Scientist: How does a small helical protein hold on to a surface where greasy side chains lie among polar groups and exposed backbone? Covering the former sheds water favorably, but burying the latter is costly unless they find hydrogen-bond partners.

The target is a membrane-anchored ubiquitin-fold protein from Pentapetalae: MSEADLVDIKFRLYDGSDIGPFRYSATSTVDMLKQRIVSDWPKGKTVVPKAVNEVKLISSGKILENDKTVGQCKVPFGEVAGGIIIMHVVVQPSLAKTKTEKKIDDSPRKTVCSCSIL

The starting design is a 64-residue minibinder: SNNWDAARMAYLEFLAEQLVLPFKDILRYYGSEEAVRKLLKEFGLEDDEVEIVFNMAMEKIRQQ

Predicted structure:
Amino acid sequence: MSEADLVDIKFRLYDGSDIGPFRYSATSTVDMLKQRIVSDWPKGKTVVPKAVNEVKLISSGKILENDKTVGQCKVPFGEVAGGIIIMHVVVQPSLAKTKTEKKIDDSPRKTVCSCSIL
Amino acid sequence: SNNWDAARMAYLEFLAEQLVLPFKDILRYYGSEEAVRKLLKEFGLEDDEVEIVFNMAMEKIRQQ
């Protein structure tokens, strides 16, 4: 195992609180980061993401893609506090997106919307 | 418009609240509201909704 590319990441929530920091390999994927966020989501928050697809991560002014690795997300310019990368967490509930996807307006098709749990 | 779906407007305001901190980062490092609008376009919003969220978030930033 290579020790060279371990990265400390803290996830900052909308209310200014943080999850982490956690240490990740540079080969860890954004999807893995989002799984951790959903799993470790703090109790008592008004909005709770139900699945990875309700979470977006923002680093260096960009929304991170699930299949990219931490190493591919480039060096953050925004928040490096003592070598800790800060990523901003945005929760987008799937139900709030239905209007833009026209699923409710027009035809009740078997379109599997992103409300699936997995 | 007369009044958008109240649920939709609540969602847009909640999105704006969540974006205050990331937008402060973008403004600090790029010095550009265009970079903020570019990020907003990634959230699946209609063009008029982008402006609504932009204005809400910028107002929250000014109040801090």
């Amino acid at each position: 195992m290579s020790e060279a590319d371990l990265v400390d990441i803290k996830f900052r929530l909308y209310d200014g609180s943080d999850i982490g920091p956690f240490r990740y390999s540079a080969t860890s994927t954004v999807d893995m980061l989002k799984q951790r966020i959903v799993s470790d989501w703090p109790k008592g928050k008004t909005v709770v993401p139900k699945a990875v697809n309700e979470v977006k991560l923002i680093s260096s002014g960009k929304i991170l893609e699930n299949d990219k690795t931490v190493g591919q997300c480039k060096v953050p310019f925004g928040e490096v506090a003592g070598g800790i990368i800060i990523m901003h967490v945005v929760v987008q509930p799937s139900l709030a997106k239905t209007k833009t996807e026209k699923k409710i307006d027009d035809s009740p098709r078997k379109t599997v919307c992103s409300c699936s749990i997995l | 418009s007369n009044n958008w779906d109240a649920a939709r407007m609540a969602y847009l305001e909640f999105l704006a609240e969540q974006l205050v901190l990331p937008f402060k980062d973008i403004l600090r490092y790029y010095g550009s509201e265009e970079a903020v609008r570019k990020l907003l376009k990634e959230f699946g919003l209609e063009d008029d909704e982008v402006e609504i969220v932009f204005n809400m978030a910028m107002e929250k930033i000014r109040q801090q």

Colleague: Its first two helices lie against the target's strands and neighboring loops, and every substitution is in the binder. All the structures and outcomes here are predictions, with no measurements behind them.

Scientist: Would Ile52Thr bind better or worse than the starting design?

Colleague: Neither; it is predicted to bind about the same. Position 52, in the third helix, has no steady target contact with either side chain. Binder Phe43 loses its backbone hydrogen bond to target Gln92 without evident cost. The start remains the running best.

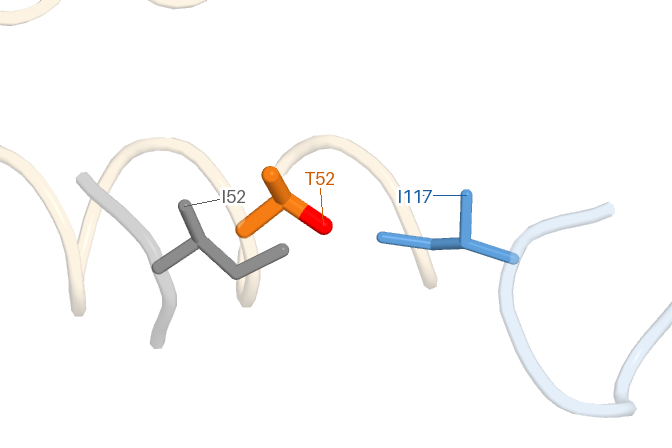
Ile52Thr, with the old side chain in gray, the new one in orange and target Ile117 in blue. In every panel, a dashed line is a polar contact in that particular model; a bond that most other predictions lack is treated as absent in the text.

Scientist: Does Gln18Lys leave binding intact?

Colleague: No, it severely impairs predicted binding and is dropped. Gln18, in the first helix, rests against target Tyr14 and Val90 and hydrogen-bonds to the backbone of target Val91. The lysine variant cannot be placed reliably, perhaps because this largely nonpolar spot offers nothing to offset a buried charge.

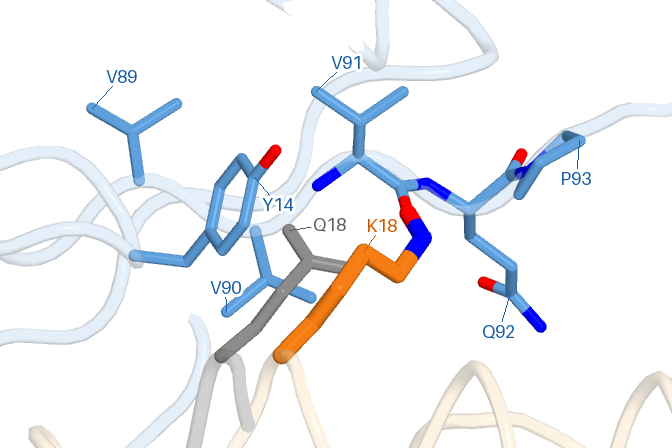
Gln18Lys, with target Tyr14, Val90 and Val91.

Scientist: What verdict would you give Tyr29Glu?

Colleague: Neutral; computed binding is flat, so it isn't kept. Tyr29, late in the first helix, leans on target Phe77, which glutamate only grazes. That aromatic pairing seems to contribute little.

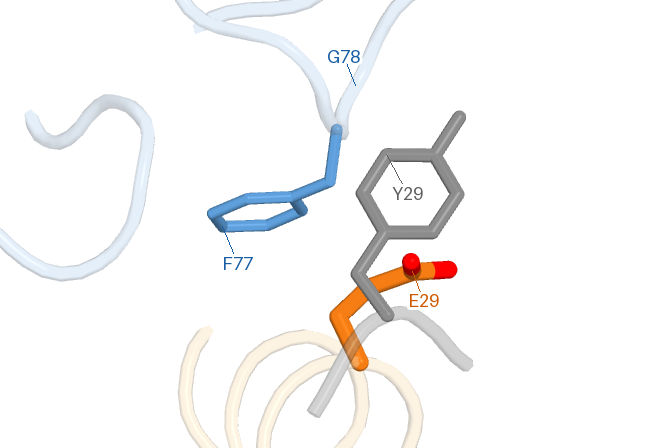
Tyr29Glu, with target Phe77 and Gly78.

Scientist: Is Phe14Tyr/Phe43Met an upgrade?

Colleague: Yes, a predicted upgrade, and the new running best. In the first helix, binder Phe14 lies against target Tyr14 and Val47. Its replacement keeps Val47, reaches target Val91 and Pro93, and hydrogen-bonds to the Val91 backbone, as an added hydroxyl allows. In the second helix, Met43 retains phenylalanine's packing and backbone hydrogen bond with target Gln92 but gives up target Lys56, Ile63 and Val90. The binder shifts, and its Leu19 takes over from Gln18 against Val90. Neither substitution can be credited alone.

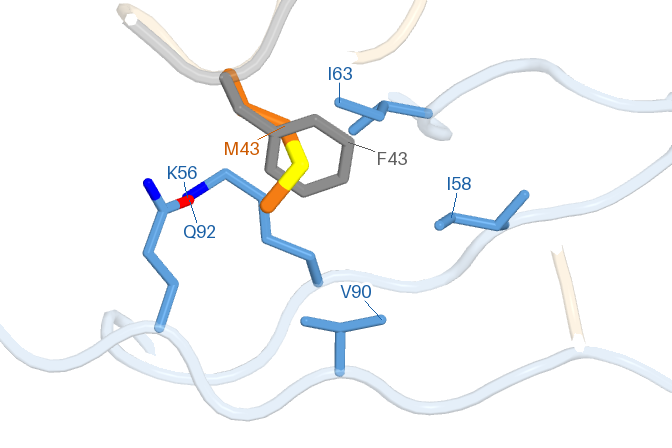
Phe43Met, with target Lys56, Ile58, Ile63, Val90 and Gln92.

Scientist: How does Tyr29Arg alter the interaction?

Colleague: It leaves the predicted strength essentially unaltered and isn't adopted. Tyrosine's packing against target Phe77 and Gly78 gives way to a hydrogen bond with the Gly78 backbone and a salt bridge with target Glu79. Meanwhile the pose moves and binder Asp25 loses its hydrogen bond to target His88, so gains and losses may cancel.

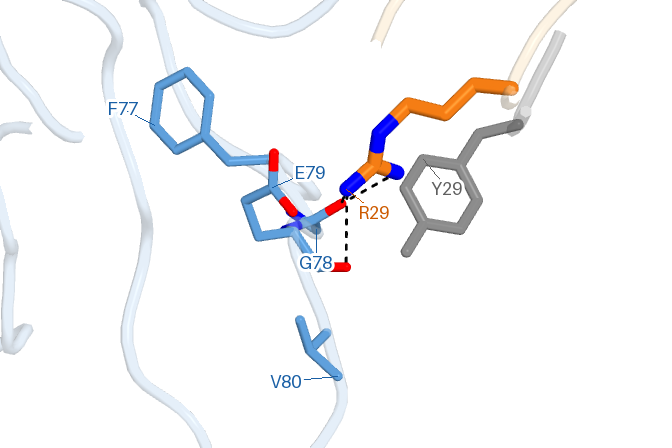
Tyr29Arg, with target Phe77, Gly78 and Glu79.

Scientist: If the Tyr14Met variant were made, would it lose grip?

Colleague: No, its modelled grip stays about the same, and tyrosine remains. Methionine keeps target Pro93 but loses target Val47 and Val91, including the hydrogen bond. Binder Gln18 gains packing against target Val90 and Val91, which may compensate. The tyrosine's hydrogen bond looks dispensable.

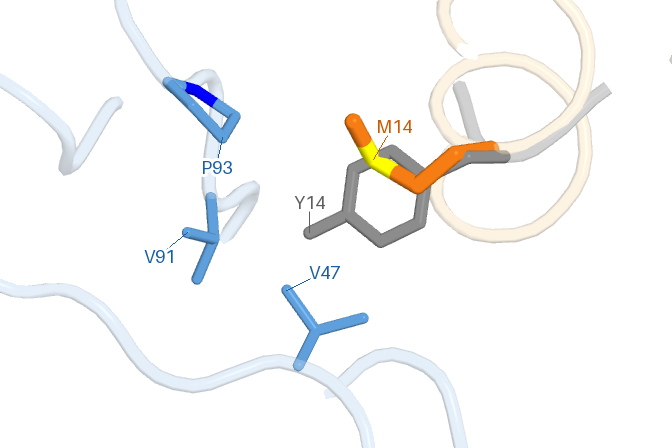
Binder Tyr14Met, with target Val47, Val91 and Pro93.

Scientist: Would Asn3Phe/Trp4Phe bind better or worse than the running best?

Colleague: Neither; the prediction is about the same, and the pair is set aside. Both positions lie in the binder's opening loop, without steady target contact before or after. Binder Leu39 picks up target Gly61, to no apparent benefit.

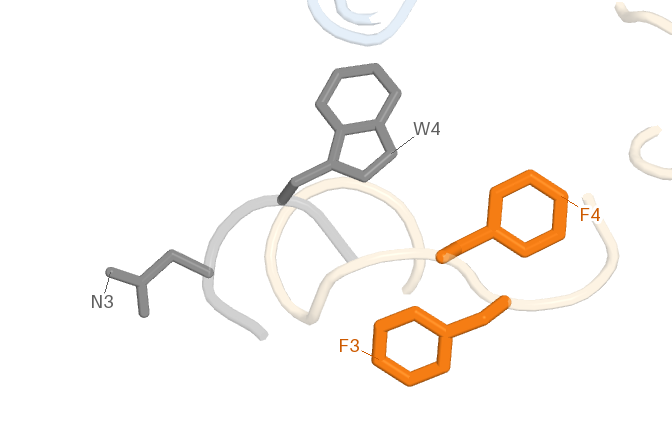
Asn3Phe/Trp4Phe, with the old binder laid onto the new pose and no target residue close enough to draw.

Scientist: Does Asp25Ile leave binding intact?

Colleague: No, it impairs computed binding, so aspartate stays. Asp25, in the first helix, hydrogen-bonds to target His88, although it sits near the like charge of target Glu79. Isoleucine cannot make that bond and only brushes His88. Binder Tyr14 also loses target Val91, and binder Leu39 loses target Lys62. Since the His88 bond disappears without penalty in the Tyr29Arg round, its loss may be only part of the explanation.

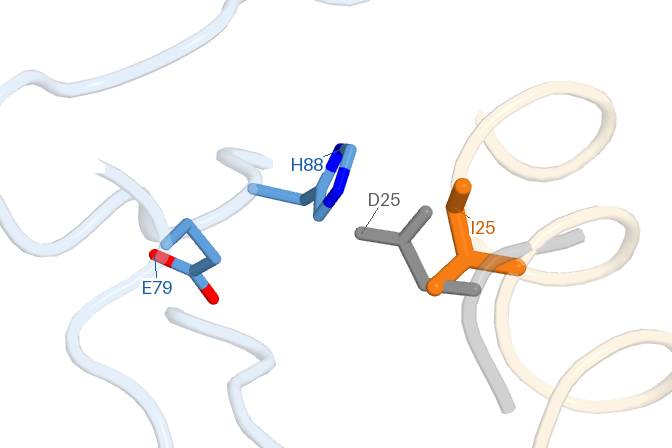
Asp25Ile, with target Glu79 and His88.

Scientist: What is your verdict on Glu17Lys/Gln18Leu/Leu19Val?

Colleague: Unfavorable; predicted binding goes down, and none is kept. At position 17 in the first helix, either side chain just skims target Tyr14. Leu18 lies against target Tyr14, Val90 and Val91 but lacks glutamine's hydrogen bond to the backbone. The shorter Val19 no longer reaches Val90, and the pose shifts. The lost bond and lost reach are plausible causes, but this round cannot separate them.

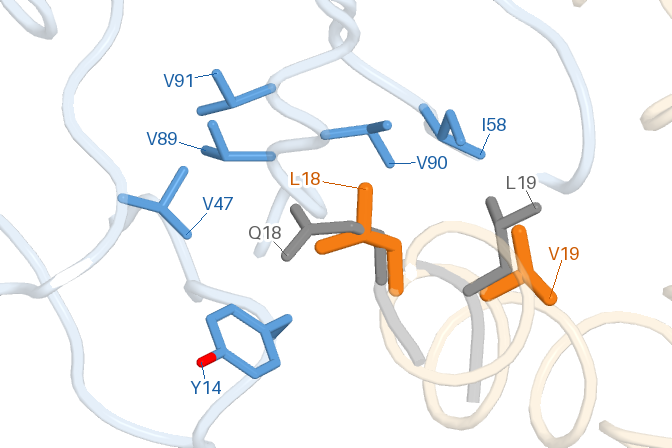
Gln18Leu/Leu19Val, with target Tyr14, Val90 and Val91.

Scientist: Is Gln18Trp/Pro22Tyr an upgrade?

Colleague: No, a steep predicted downgrade, and it is discarded. In the running best, Gln18 bonds to the backbone of target Val91, while Pro22, a turn along the helix, nestles against target Ile58 and His88. No trustworthy pose emerges for the variant. Two bulky rings may simply not fit there.

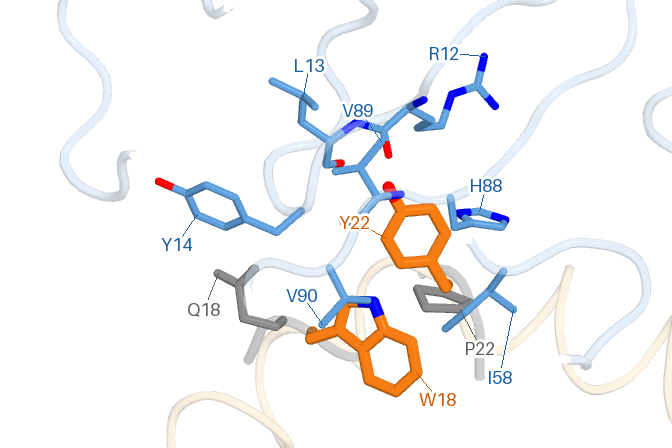
Gln18Trp/Pro22Tyr laid onto the earlier design's pose, with target Tyr14, Ile58, His88 and Val90.

Scientist: How does Tyr14Met/Tyr29Glu alter the interaction?

Colleague: Its computed strength is essentially unaltered, so the running best stands. Met14 again keeps only target Pro93, while binder Gln18 gains packing against target Val90 and Val91. Glu29 gives up target Phe77 and Gly78. Each substitution is tolerated alone, and they are tolerated together.

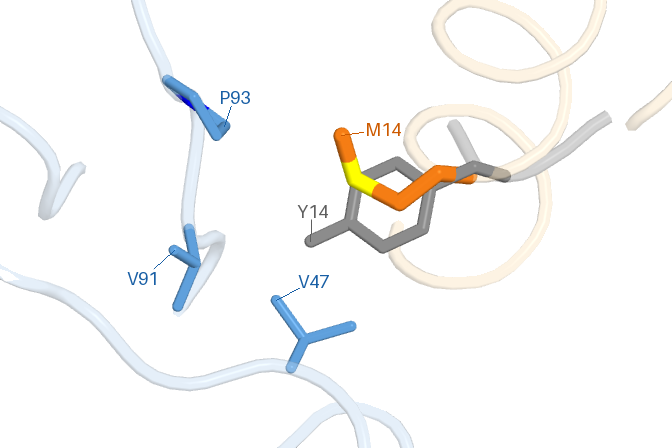
Binder Tyr14Met, with target Val47, Val91 and Pro93.

Scientist: Would the Tyr11Thr variant lose grip?

Colleague: Yes, its predicted grip loosens greatly, so it is rejected. Tyr11, in the first helix, hydrogen-bonds to target Gln92 and lies against target Pro93 and Leu95. Threonine scarcely reaches Leu95, the pose shifts, and binder Tyr14 loses its hydrogen bond to target Val91. A hydroxyl on so short a side chain apparently cannot replace tyrosine's reach and broad ring.

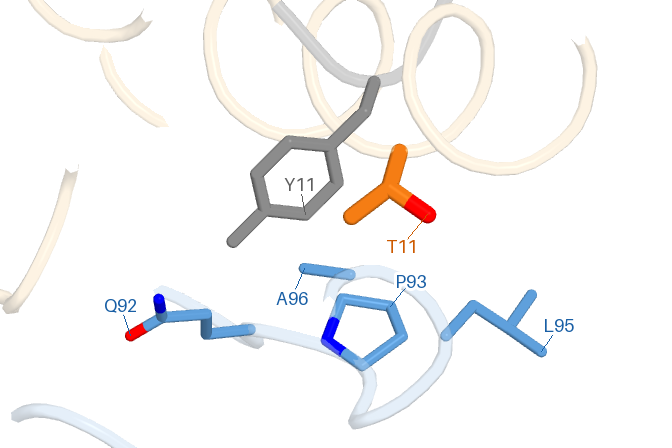
Tyr11Thr, with target Gln92, Pro93 and Leu95.

Scientist: Would Tyr11Ser/Pro22Met bind better or worse than the running best?

Colleague: Far worse, by prediction, and neither is kept. Ser11 holds none of tyrosine's contacts, while Met22 still meets proline's partners, target Ile58 and His88. The binder shifts, bringing its Lys38 near the like charge of target Lys62. Losing the ring at position 11 probably hurts, as with threonine, but Met22 may contribute too.

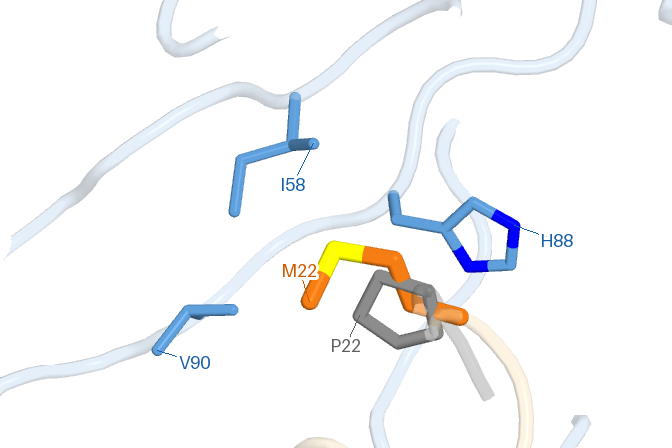
Pro22Met, with target Ile58, His88 and Val90.

Scientist: Does Ala7Glu/Pro22Met leave binding intact?

Colleague: No, it greatly impairs modelled binding and is dropped. Ala7, early in the first helix, has no steady target contact, and glutamate only grazes target Ala96. Met22 again keeps target Ile58 and His88, so the contacts don't explain the fall. Proline's compactness or its effect on helix shape may matter, but Glu7 cannot be cleared.

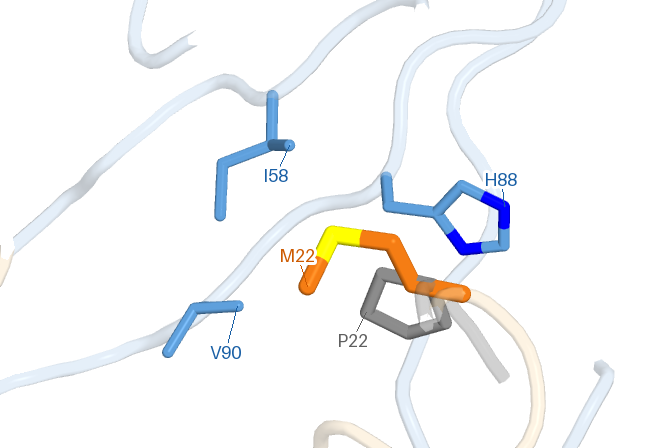
Pro22Met, with target Ile58, His88 and Val90.

Scientist: What verdict would you give Tyr11Trp?

Colleague: Unfavorable; predicted binding goes down, though less than with threonine, and tyrosine stays. Tryptophan preserves the packing against target Pro93 and Leu95 but loses the hydrogen bond to target Gln92. Binder Met43 also parts from Gln92, and binder Leu19 from target Val90. This suggests that a ring does part of the job and a well-placed hydroxyl adds to it.

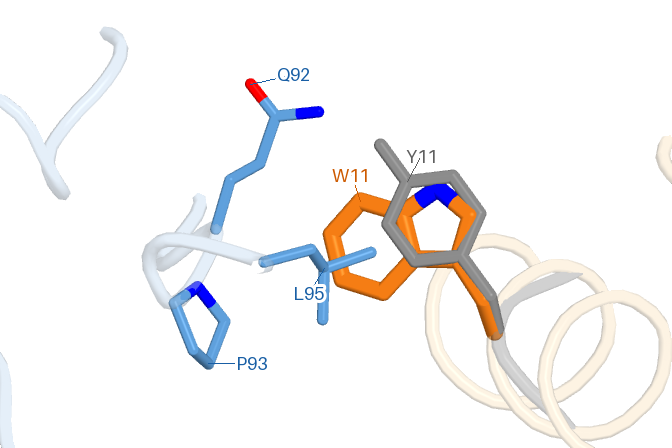
Tyr11Trp, with the old binder laid onto the new pose beside target Gln92, Pro93 and Leu95.

Scientist: Is Tyr29Glu/Glu42Asp an upgrade?

Colleague: No, more of a sidegrade in the predictions, and it isn't carried forward. Glu29 again abandons target Phe77 and Gly78. At position 42 in the second helix, either acid makes only glancing contact with target Ile63, so shortening it probably sacrifices little.

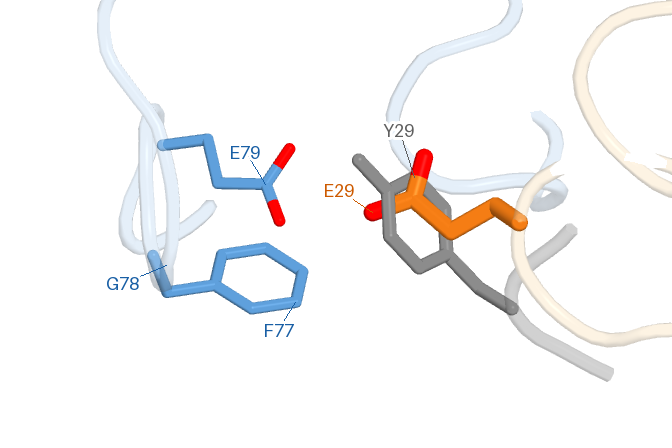
Tyr29Glu, with target Phe77, Gly78 and Glu79.

Scientist: How does Glu17Met alter the interaction?

Colleague: The predicted interaction is enhanced, making this the running best. Glutamate hardly meets target Tyr14, whereas methionine settles against it; a flexible, nonpolar side chain probably suits that ring better than a charged one. As the pose adjusts, binder Gln18 gains packing against target Val90 and Val91, while the binder's own Tyr14 loses its packing and hydrogen bond with Val91.

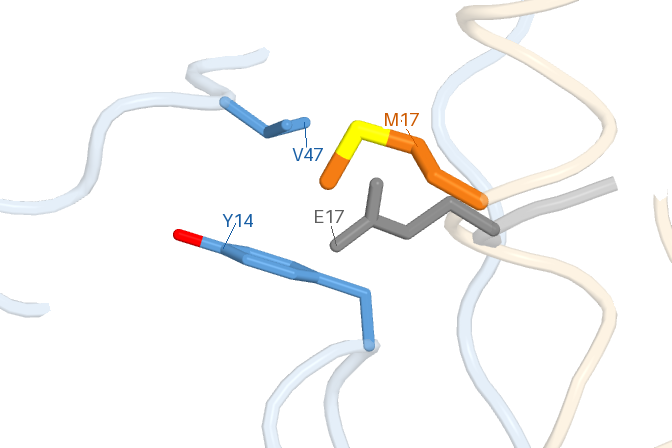
Glu17Met, with target Tyr14 and Val47.

Scientist: Would the Trp4Phe/Tyr29Arg/Ile52Thr variant lose grip?

Colleague: No, its grip is expected to tighten, and it becomes the running best. Positions 4 and 52 have no steady target contact before or after. Arg29 leaves target Phe77 and just brushes target Ser60, and binder Tyr30 loses Phe77 too. These contacts don't explain the gain. Each substitution appears in an earlier neutral round on a different background, so none can take the credit.

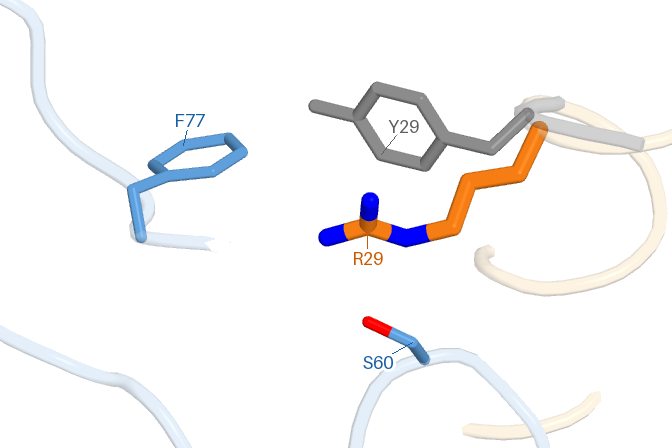
Tyr29Arg, with target Ser60 and Phe77.

Scientist: Which design is best overall?

Colleague: That one, predicted to bind far better than the start, with a confidently modelled interface. It carries Trp4Phe/Phe14Tyr/Glu17Met/Tyr29Arg/Phe43Met/Ile52Thr, and its sequence is: SNNFDAARMAYLEYLAMQLVLPFKDILRRYGSEEAVRKLLKEMGLEDDEVETVFNMAMEKIRQQ

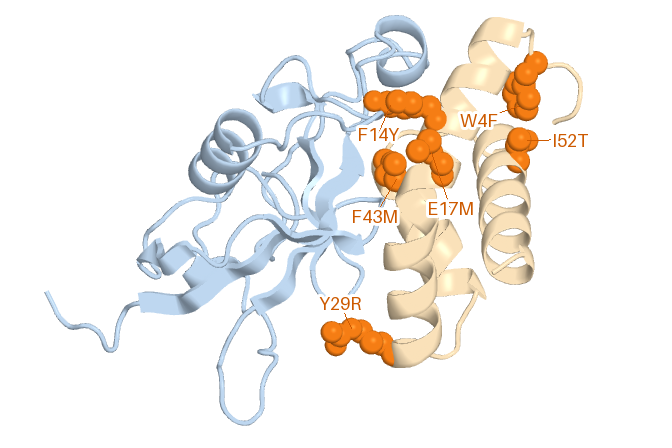
The whole final complex, with the target in pale blue, the binder in pale orange and side chains that differ from the start as orange spheres.

Scientist: So what does this target want from a binder?

Colleague: The predictions favor a mostly nonpolar helical face with a few well-placed hydrogen bonds. At binder position 11 they favor tyrosine, which covers target Pro93 and Leu95 while bonding to target Gln92. At 18 they favor glutamine, whose neutral amide reaches the backbone of target Val91, and at 17 methionine over glutamate, against target Tyr14.

Binder Leu19 on target Val90 and compact Pro22 on target Ile58 and His88 look worth keeping, though neither is changed alone. In the binder's second helix, Leu39, which is never varied, covers target Ile58, Lys62 and Ile63, while Met43 meets target Ile63 and Gln92. Met43 is favored as a pair with binder Tyr14, although methionine also serves at 14. Position 29 tolerates either charge.

The predictions argue against small residues or tryptophan at binder position 11, lysine at 18, bulky rings at 18 and 22 together, and isoleucine in place of Asp25. They favor added nonpolar surface where it meets a partner and leaves the hydrogen bonds of binder Tyr11 and Gln18 in place.